Designing a binder for a Clostridiaceae 2'-5' RNA ligase family protein

The target is a 2'-5' RNA ligase family protein from Clostridiaceae; the sequence shown may be one domain of it.

Target sequence: MKRYCVIARFDEETDSLFSKWKDKAYSMQKNHYADKPWPPHMTIAAYEDIDEIVLCSWTMEYVKAKRQLPIQFNSLGVYTHGEALDTDVIYVNPCSSLSLVDFYYGFHEKLDEYCGTLGFEYSAKCGNPVFHSTLSICNKNDFNNVFDYLRDNFIATSGRIVALEVYEIPFRLINRFDLIND

Starting binder sequence: YNDKDYSYEIAIVFGILYAYVYDKDDELTAALEAGEDGKVSESEGFEKYSDEVKAKLLKRAQEKINEALAAQ

A model of the two together, with the target as the first chain:
């Protein structure tokens, strides 16, 4: 079964800053998890058993006439994972502005039937997203040190969503679709 | 095939447990997915490898996954 996701990407300054935080968080852990192949992002959707061409066509159609979206990051959060390993996810929480919510659910006007179990949490049918940009998937033994670093170095960030990217899970970039920069 | 040319790292992607395989140039070249029982199977990047090399990568990836699960 093939799995895909769509992620929102940020302007270069925001991307660079979040990359710096992610890299330090990774290096501080004794038992790190691979997060580095994934750039800074916010997940918009995940899908199961969808035609790759159908997914890329909708993503292109959705993006082609839209301007880059302002996005504000003003807090850190912790999202607990319940499944594979005993970890916590430390993330940057974007403000849930009306424009961000409209952009998010506008994308979900199509293809929501393909979210399956994998993507249900992101689906319009669920309607209960936790908007986030992951900084660390952190094992519990290193959590306090990683969180202390991130808390002490966190600064509020004004950025932009500049593109959507389609990935085949777990790591293959399929295509990137840029929003209008004007 | 040289075992020392490959390294392995655990990844969690959408709640799915993977073993990532890096080659001698530190390039991510393949991934194996762990099932609910912890048994690994090919996920991505194996088309370039012979059956003999695949079996060796699978064995090392399974060992890496087993270590991660045992540390819980």
């Amino acid at each position: 079964m093939k799995r895909y996701c769509v992620i929102a990407r940020f302007d270069e300054e925001t991307d660079s800053l979040f990359s710096k935080w992610k890299d330090k968080a990774y290096s501080m852990q004794k038992n790190h998890y691979a997060d580095k192949p994934w750039p800074p992002h916010m997940t918009i959707a995940a899908y199961e058993d969808i035609d790759e061409i159908v997914l890329c066509s909708w993503t292109m159609e959705y993006v082609k006439a839209k301007r880059q979206l302002p996005i504000q990051f003003n807090s850190l959060g912790v999202y607990t994972h319940g499944e594979a390993l005993d970890t916590d996810v430390i993330y940057v929480n974007p403000c849930s502005s009306l424009s961000l919510v409209d952009f998010y659910y506008g994308f979900h006007e199509k293809l929501d039937e393909y979210c399956g179990t994998l993507g249900f949490e992101y689906s319009a049918k669920c309607g209960n997203p936790v908007f986030h940009s992951t900084l660390s998937i952190c094992n519990k033994n290193d959590f306090n040190n990683v969180f202390d670093y991130l808390r002490d170095n966190f600064i509020a960030t004004s950025g932009r969503i500049v593109a959507l990217e389609v990935y085949e899970i777990p790591f293959r970039l399929i295509n990137r679709f840029d929003l209008i920069n004007d | 095939y040289n075992d020392k040319d490959y390294s392995y790292e655990i990844a969690i992607v959408f709640g799915i447990l993977y073993a990532y395989v890096y080659d001698k140039d530190d390039e991510l070249t393949a991934a194996l997915e762990a099932g609910e029982d912890g048994k690994v199977s090919e996920s991505e990047g194996f088309e370039k490898y012979s059956d003999e090399v695949k079996a060796k990568l699978l064995k090392r990836a399974q060992e890496k996954i087993n270590e991660a699960l045992a540390a819980q």

Every structure and every binding effect described here is computed, not measured in a laboratory.

1. Q: The parent, meaning the best design so far, is at first the starting design. What happens with Glu9Gln/Glu33Asp, one substitution on the binder's first strand and one on its third? A: The pair is expected to reduce affinity by a large margin. In the parent, Glu9 hydrogen-bonds to target Tyr26 and packs against Tyr26 and Ala34. Gln9 keeps the hydrogen bond and the Ala34 contact, adds a hydrogen bond to the backbone of His32, but loses its packing on Tyr26. Asp33 still forms the salt bridge to target Arg3 that Glu33 made. Asp is one carbon shorter than Glu, which may weaken that pairing, but the round cannot divide the blame. The parent stays.

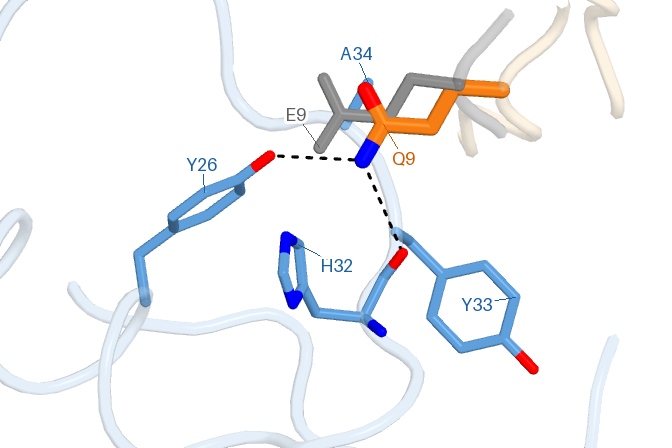
Close-up of Glu9Gln, with the old side chain in gray, the new one in orange, and target residues Tyr26, His32, Tyr33 and Ala34 in blue. Here and below, any dashes link polar atoms that lie close in one sampled model; the text counts only contacts that most of the models share.

2. Q: Leu69 lies on the binder's helix. How does the design respond to Leu69Ala? A: Predicted affinity hardly moves. Leu69 only grazes target Ala84 and Leu85, and Ala69 has no lasting contact with the target. Nearby, binder Ile12 trades its packing on Leu85 for packing on Ala84, while Gln72 gains a hydrogen bond to the backbone of Leu85. The likely reason for the small effect is that a side chain doing so little at the interface leaves little to lose. The parent is kept.

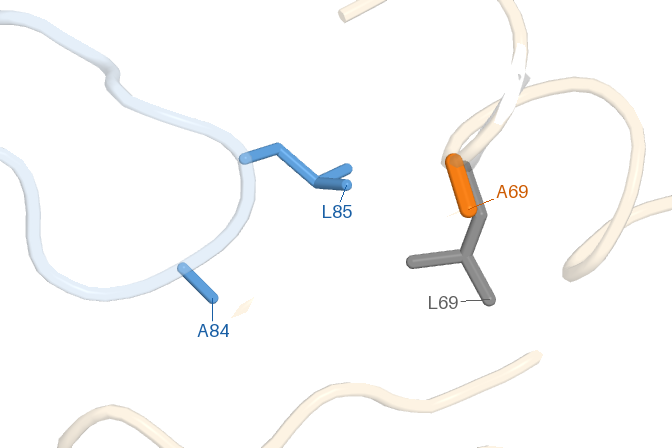
Close-up of Leu69Ala, with target residues Ala84 and Leu85.

3. Q: What if the same helix position keeps its bulk but changes shape, as in Leu69Ile? A: This one ranks level with the parent. Ile69 makes a slight contact with target Leu85 and no longer reaches Ala84, so one marginal contact replaces another. Leucine and isoleucine are similar in size and equally greasy, which probably explains why so little changes. The parent carries on as before.

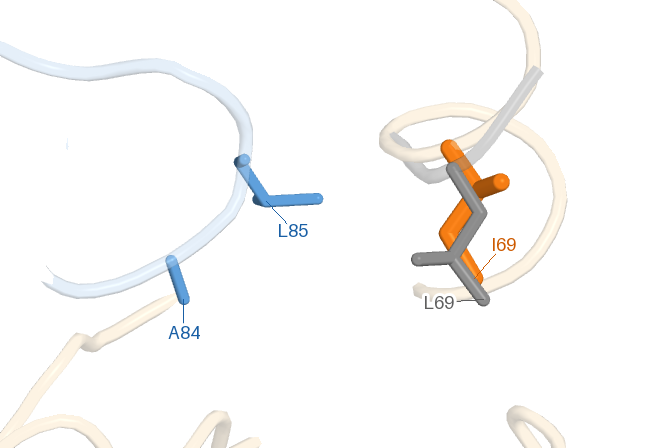
Close-up of Leu69Ile, with target residues Ala84 and Leu85.

4. Q: Back on the first strand, what does a large aromatic side chain do in Glu9Trp? A: The variant comes out behind in the prediction. The hydrogen bond to target Tyr26 disappears, along with the packing on Tyr26 and Ala34, and Trp9 rests on target His32 instead. Elsewhere, binder Asp26 gains a salt bridge with target Lys36, while Tyr18 loses its packing on Ile169. Tryptophan has no carboxylate, so it presumably cannot replace what Glu9 offers Tyr26. The parent remains in place.

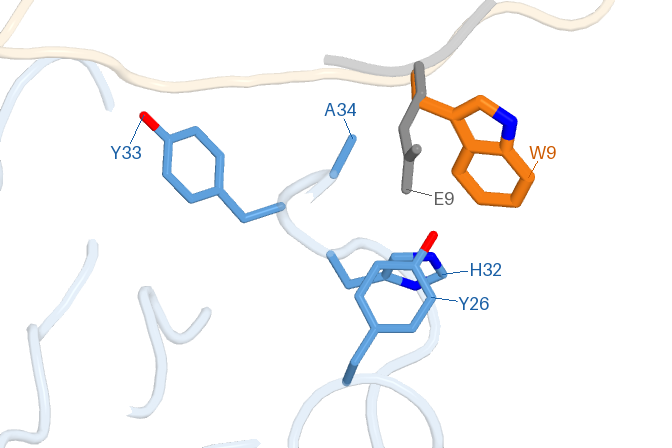
Close-up of Glu9Trp, with target residues Tyr26, His32, Tyr33 and Ala34.

5. Q: Tyr20 sits on the binder's second strand. What follows from Tyr20Asp? A: The change is predicted to destabilize the complex severely. Tyr20 packs on target Ala34, Pro170 and Phe171 and hydrogen-bonds to the backbone of Pro170. Asp20 packs on His32 and hydrogen-bonds to the backbone of Tyr33 instead. Three other binder contacts vanish too: Glu9 on Tyr26, Val13 on Pro170 and Tyr18 on Ile169. A small charged group is likely a poor stand-in for a broad aromatic ring against proline and phenylalanine. The parent is unchanged.

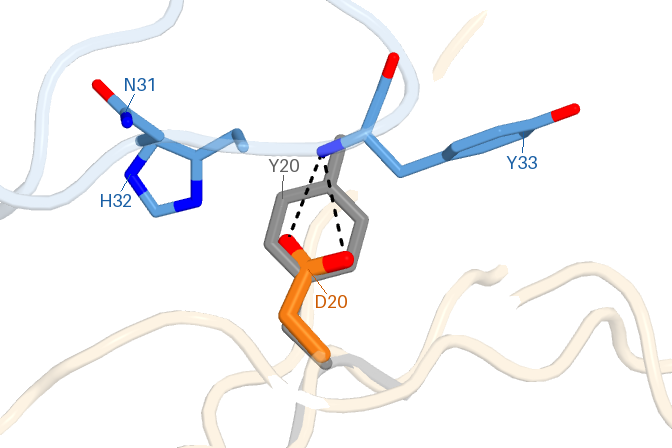
Close-up of Tyr20Asp, with the old binder laid onto the new pose and target residues Asn31, His32 and Tyr33.

6. Q: Leu17Ile/Ser43Tyr alters the second and fourth strands together. Where does the pair land? A: It is predicted to bind about as well as the parent. Ile17 packs on target Ala84 and Leu85 just as Leu17 does. Ser43 only brushes Pro170, and Tyr43 finds no lasting partner. Around them, binder Tyr20 gains a hydrogen bond to target Trp38, while Val13 loses Pro170 and Glu44 loses Phe171. The near-equal size and greasiness of leucine and isoleucine fit the small effect, although two offsetting effects cannot be excluded. The parent holds.

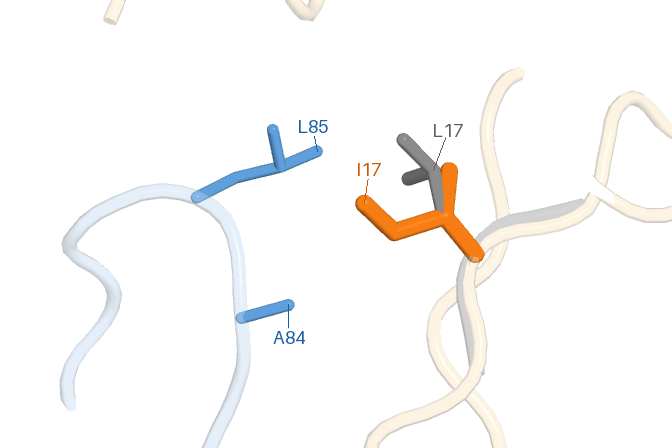
Close-up of Leu17Ile, with target residues Ala84 and Leu85.

7. Q: Gly15 is in a loop and Ala68 is on the helix. What does Gly15Val/Ala68Asp do? A: It ranks far worse. Before the change, Gly15 lightly touches target Glu83 and Ala84, and Ala68 packs on Leu85. For the variant, the modelled placement on the target is too uncertain for its contacts to be read. A charged aspartate would probably sit badly against greasy Leu85, but the valine may matter as much, and nothing here separates them. The parent is retained.

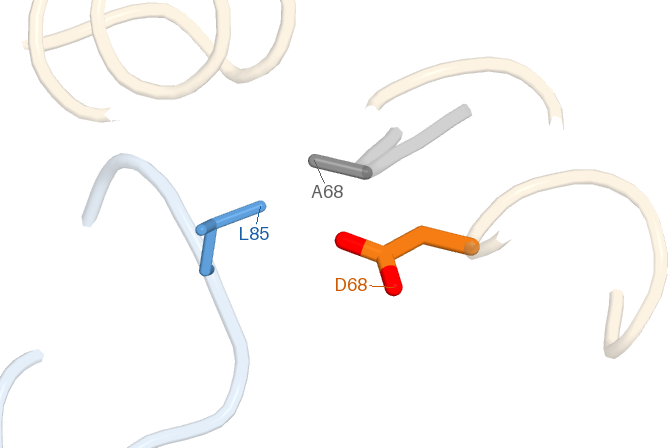
Close-up of Ala68Asp, with the variant laid onto the earlier design's pose and target residue Leu85.

8. Q: Two loop positions change in Phe14Trp/Leu28His. How does the larger ring at 14, together with the polar one at 28, fare? A: Predicted affinity is much lower. Phe14 packs on target Cys5, Thr43, Ala46, Leu118, Tyr122 and Ile169. Trp14 keeps all six, adds Trp38 and hydrogen-bonds to Tyr122. His28, however, holds only Phe171, where Leu28 also packs on Pro37. Tyr18 loses Ile169, Tyr20 loses Phe171, and Glu44 moves away from the like-charged Glu168. More contacts at 14 do not rescue the pair; perhaps histidine is too polar for the greasy patch that Leu28 covers. The parent stands.

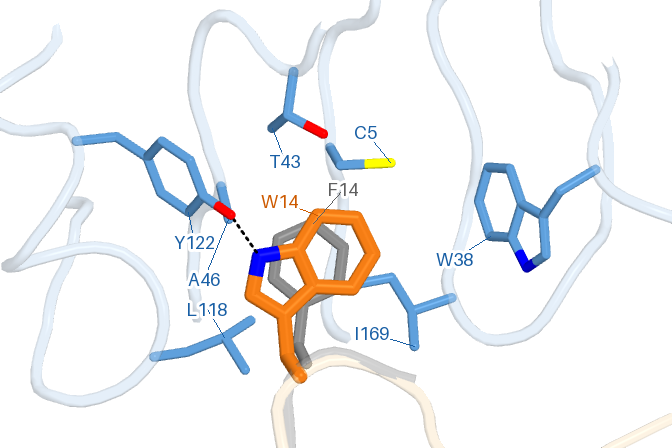
Close-up of Phe14Trp, with target residues Cys5, Trp38, Thr43, Ala46, Leu118, Tyr122 and Ile169.

9. Q: Leu32 is on the third strand and Lys48 is in a loop. What does trimming both to alanine, Leu32Ala/Lys48Ala, achieve? A: The pair is expected to enhance affinity. Neither residue has a lasting contact with the target before or after the change. The differences lie elsewhere: binder Tyr20 gains a hydrogen bond to target Trp38, Ala31 now packs on Pro170 as well as Phe171, and Tyr18 loses Ile169. These shifts are modest, and the contacts do not really explain the gain or show which substitution brings it. Both are carried forward, and this design becomes the parent.

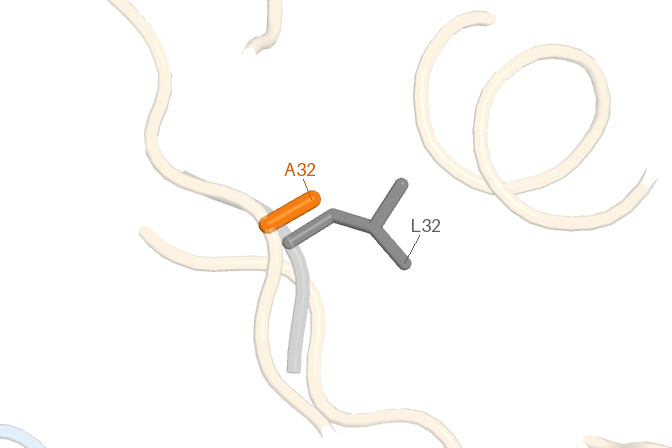
Close-up of Leu32Ala, with no target residue close enough to be drawn.

10. Q: From the new parent, what comes of Val13Ala/Ala31Trp, which shrinks a first-strand residue and enlarges a third-strand one? A: The result ranks worse. Val13 packs on target Trp38 and Pro170, which Ala13 merely skims. Trp31 packs on Pro170 but not on Phe171, which Ala31 also covers. Tyr20 loses its hydrogen bonds to Trp38 and to the backbone of Pro170, and Glu44 loses Phe171. New links from Glu9 to His32 and from binder Glu42 to Arg3 do not make up the difference. Tryptophan may be too bulky for the space alanine fills, though the loss at 13 is tangled up with it. The parent stays.

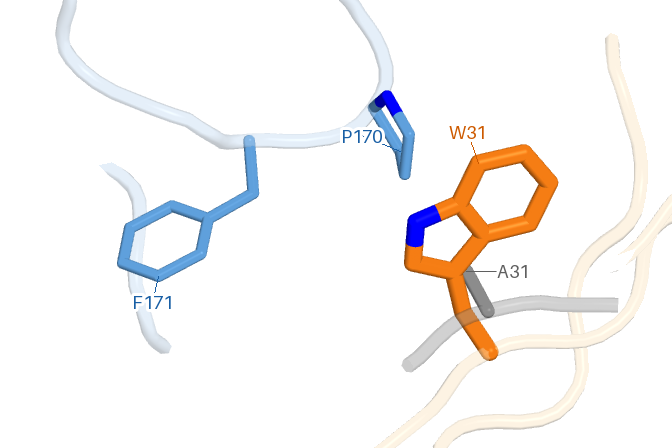
Close-up of Ala31Trp, with target residues Pro170 and Phe171.

11. Q: What does Glu9Gln do alone? A: The variant comes out behind in the prediction. Gln9 still hydrogen-bonds to target Tyr26 and packs on Ala34, but its packing on Tyr26 is gone. Glutamine is nearly the same size as glutamate and lacks only the negative charge, so that charge seems to be worth something here. With no other substitution present, this loss belongs to position 9. The parent is kept.

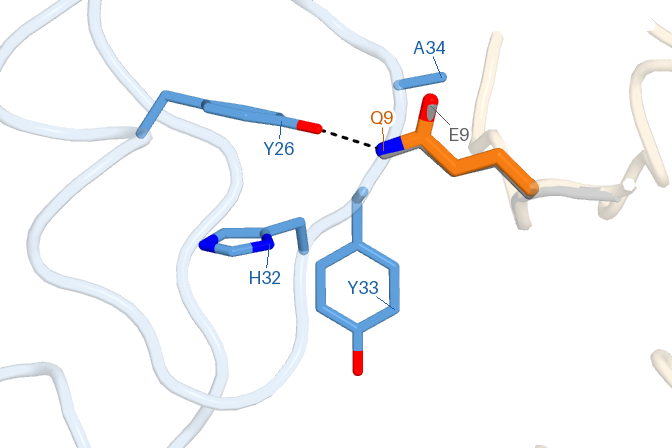
Close-up of Glu9Gln, with target residues Tyr26, His32, Tyr33 and Ala34.

12. Q: And if the charge at this position is reversed, as in Glu9Lys? A: That is expected to reduce affinity greatly. Lys9 barely meets target Tyr26 and Ala34, and the hydrogen bond to Tyr26 is lost. Tyr20 gives up its hydrogen bond to Trp38 and its packing on Phe171, while Glu44 gains hydrogen bonds to the backbones of Phe171 and Arg172. The simplest inference is that a positive charge cannot do the job of the negative one. The parent does not change.

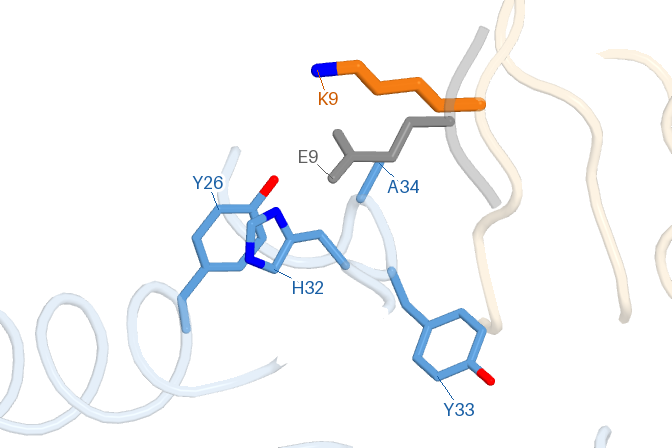
Close-up of Glu9Lys, with target residues Tyr26, His32, Tyr33 and Ala34.

13. Q: Glu44 is on the fourth strand. What does exchanging its charge for a greasy side chain, Glu44Leu, do? A: This substitution is predicted to stabilize the complex. Glu44 packs on target Phe171 and forms a salt bridge with Arg172, but it also lies close to Glu168, which carries the same charge. Leu44 packs on Glu168, Pro170, Phe171 and Arg172, and binder Glu47 takes up a salt bridge with Arg172. Leucine probably helps by removing the repulsion from Glu168 while covering more of the surface. It is carried forward, and the design becomes the new parent.

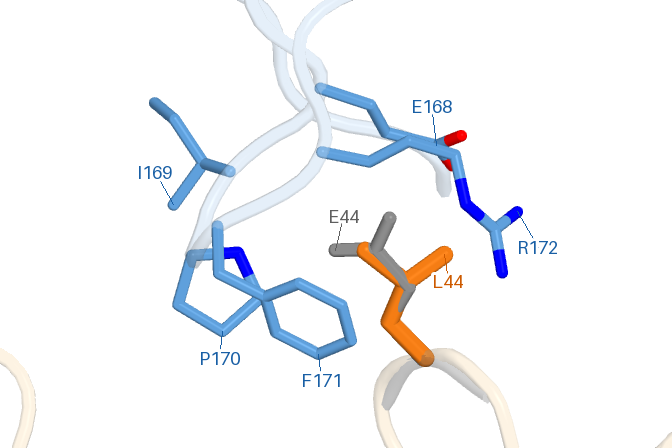
Close-up of Glu44Leu, with target residues Glu168, Ile169, Pro170, Phe171 and Arg172.

14. Q: Next door on the same strand, what does Ser43Lys bring? A: Predicted affinity is essentially unchanged. Ser43 only skims target Ile169 and Pro170. Lys43 reaches further and hydrogen-bonds to the backbone of Met1, but its positive charge comes close to that of Arg3. The new bond and the repulsion may roughly cancel. The parent is retained.

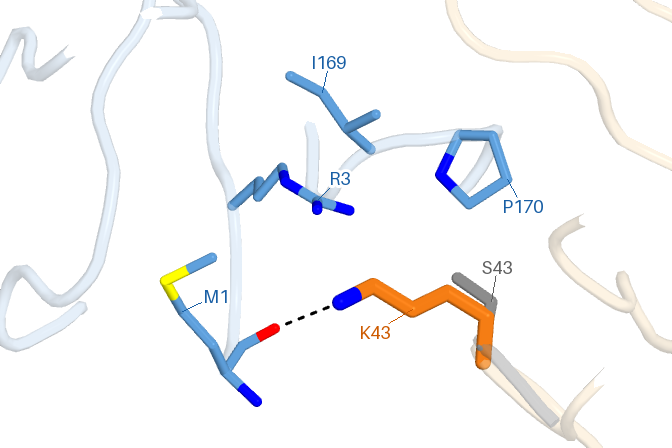
Close-up of Ser43Lys, with target residues Met1, Arg3, Ile169 and Pro170.

15. Q: Ala11Pro/Ser43His puts a proline in the first strand and a histidine in the fourth. What is the effect? A: The pair ranks far worse. His43 gains a hydrogen bond to the backbone of target Ile169, and Tyr18 now packs on Ile169. Pro11 itself has only faint contacts, as Ala11 does. Its neighbours fare badly: Ile10 loses its packing on Tyr33 and its backbone-to-backbone hydrogen bond with Ala34, and Glu9 loses Ala34. Proline is a well-known strand breaker, so it is the likelier culprit, though the two are not tested apart. The parent holds.

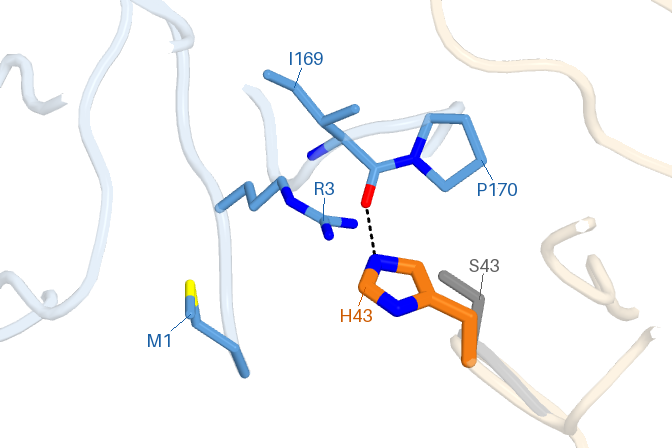
Close-up of Ser43His, with target residues Met1, Arg3, Ile169 and Pro170.

16. Q: On the third strand, how much does the charge at 33 matter when Glu33Gln removes it? A: Hardly at all, since the variant is predicted to bind about as well as the parent. The salt bridge from Glu33 to target Arg3 becomes a hydrogen bond from Gln33 to the same residue, and binder Asp26 gains a salt bridge with Lys36. Glutamine is similar in size and still polar, which may be enough at this spot. The parent remains.

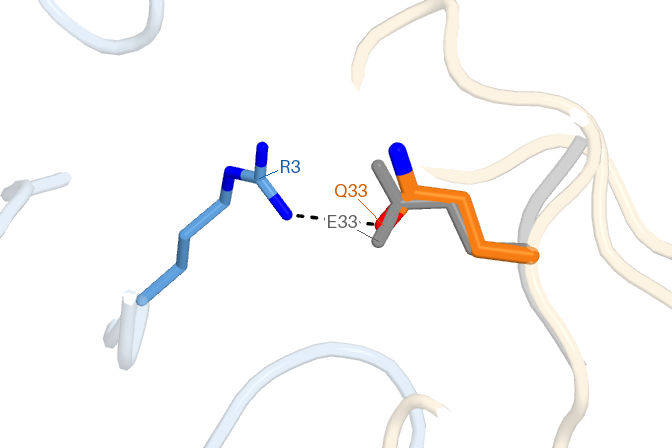
Close-up of Glu33Gln, with target residue Arg3.

17. Q: What does Glu9Tyr/Ala31Ile, with two larger greasy side chains on the first and third strands, lead to? A: It is predicted to destabilize the complex badly. Tyr9 scarcely contacts target Tyr26 and loses both the hydrogen bond and Ala34. Ile31 packs on Pro170 but no longer on Phe171. Ile12 loses Tyr33, Val13 loses Pro170, and Tyr20 loses Ala34. Losing the acid at 9 is a plausible cause, but the share due to isoleucine is unknown. The parent stays as it is.

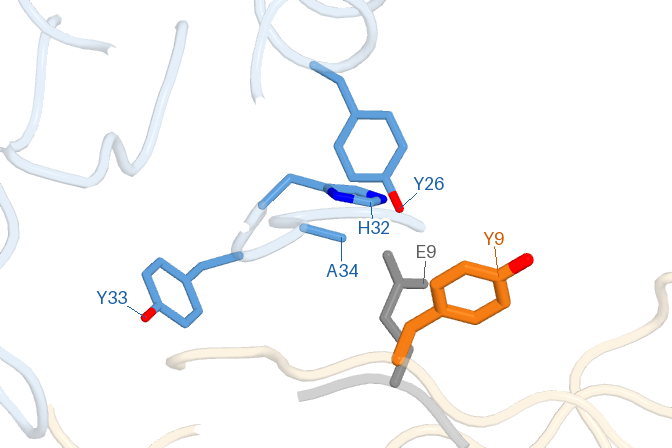
Close-up of Glu9Tyr, with target residues Tyr26, His32, Tyr33 and Ala34.

The best design overall is therefore the starting binder with Leu32Ala, Lys48Ala and Glu44Leu. Its predicted affinity is far higher than that of the starting design, and its modelled interface is a confident one.

Final binder sequence: YNDKDYSYEIAIVFGILYAYVYDKDDELTAAAEAGEDGKVSESLGFEAYSDEVKAKLLKRAQEKINEALAAQ

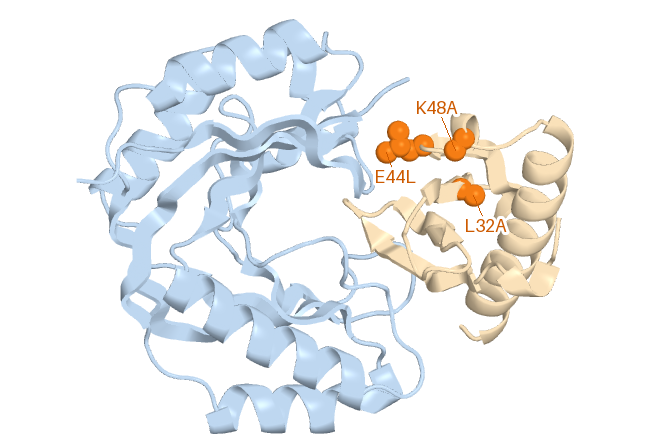
The whole final complex, with the target in pale blue, the binder in pale orange, and the side chains that differ from the start as orange spheres.

What does this target want from a binder? At position 9, the predictions favor glutamate, which hydrogen-bonds to target Tyr26 and packs on Tyr26 and Ala34. Glutamine, tryptophan and lysine all rank worse there, as does tyrosine in a pair, and every one of them loses the packing on Tyr26. At position 20 they favor a broad aromatic such as tyrosine against Ala34, Pro170 and Phe171; aspartate there is very costly.

At position 44, facing Glu168, Pro170, Phe171 and Arg172, a greasy side chain is favored over an acid beside Glu168. Position 33 needs a polar partner for Arg3, and glutamine serves about as well as glutamate. Shortening to aspartate is tried only within a losing pair.

Other lessons are less certain because substitutions came together. Phe14 and Leu28 cover greasy surface, and changing both is costly. Small Ala31 looks preferable to tryptophan or isoleucine, and proline at 11 looks risky. Alanines at 32 and 48 help as a pair, for reasons the contacts leave open. Position 69 tolerates change, as does 17 in the one pair that tests it, while 43 accepts lysine alone and tyrosine in a pair. Overall, the predictions favor keeping the acid at 9 and the aromatic at 20, matching greasy surface with greasy side chains, and avoiding like charges near Glu168.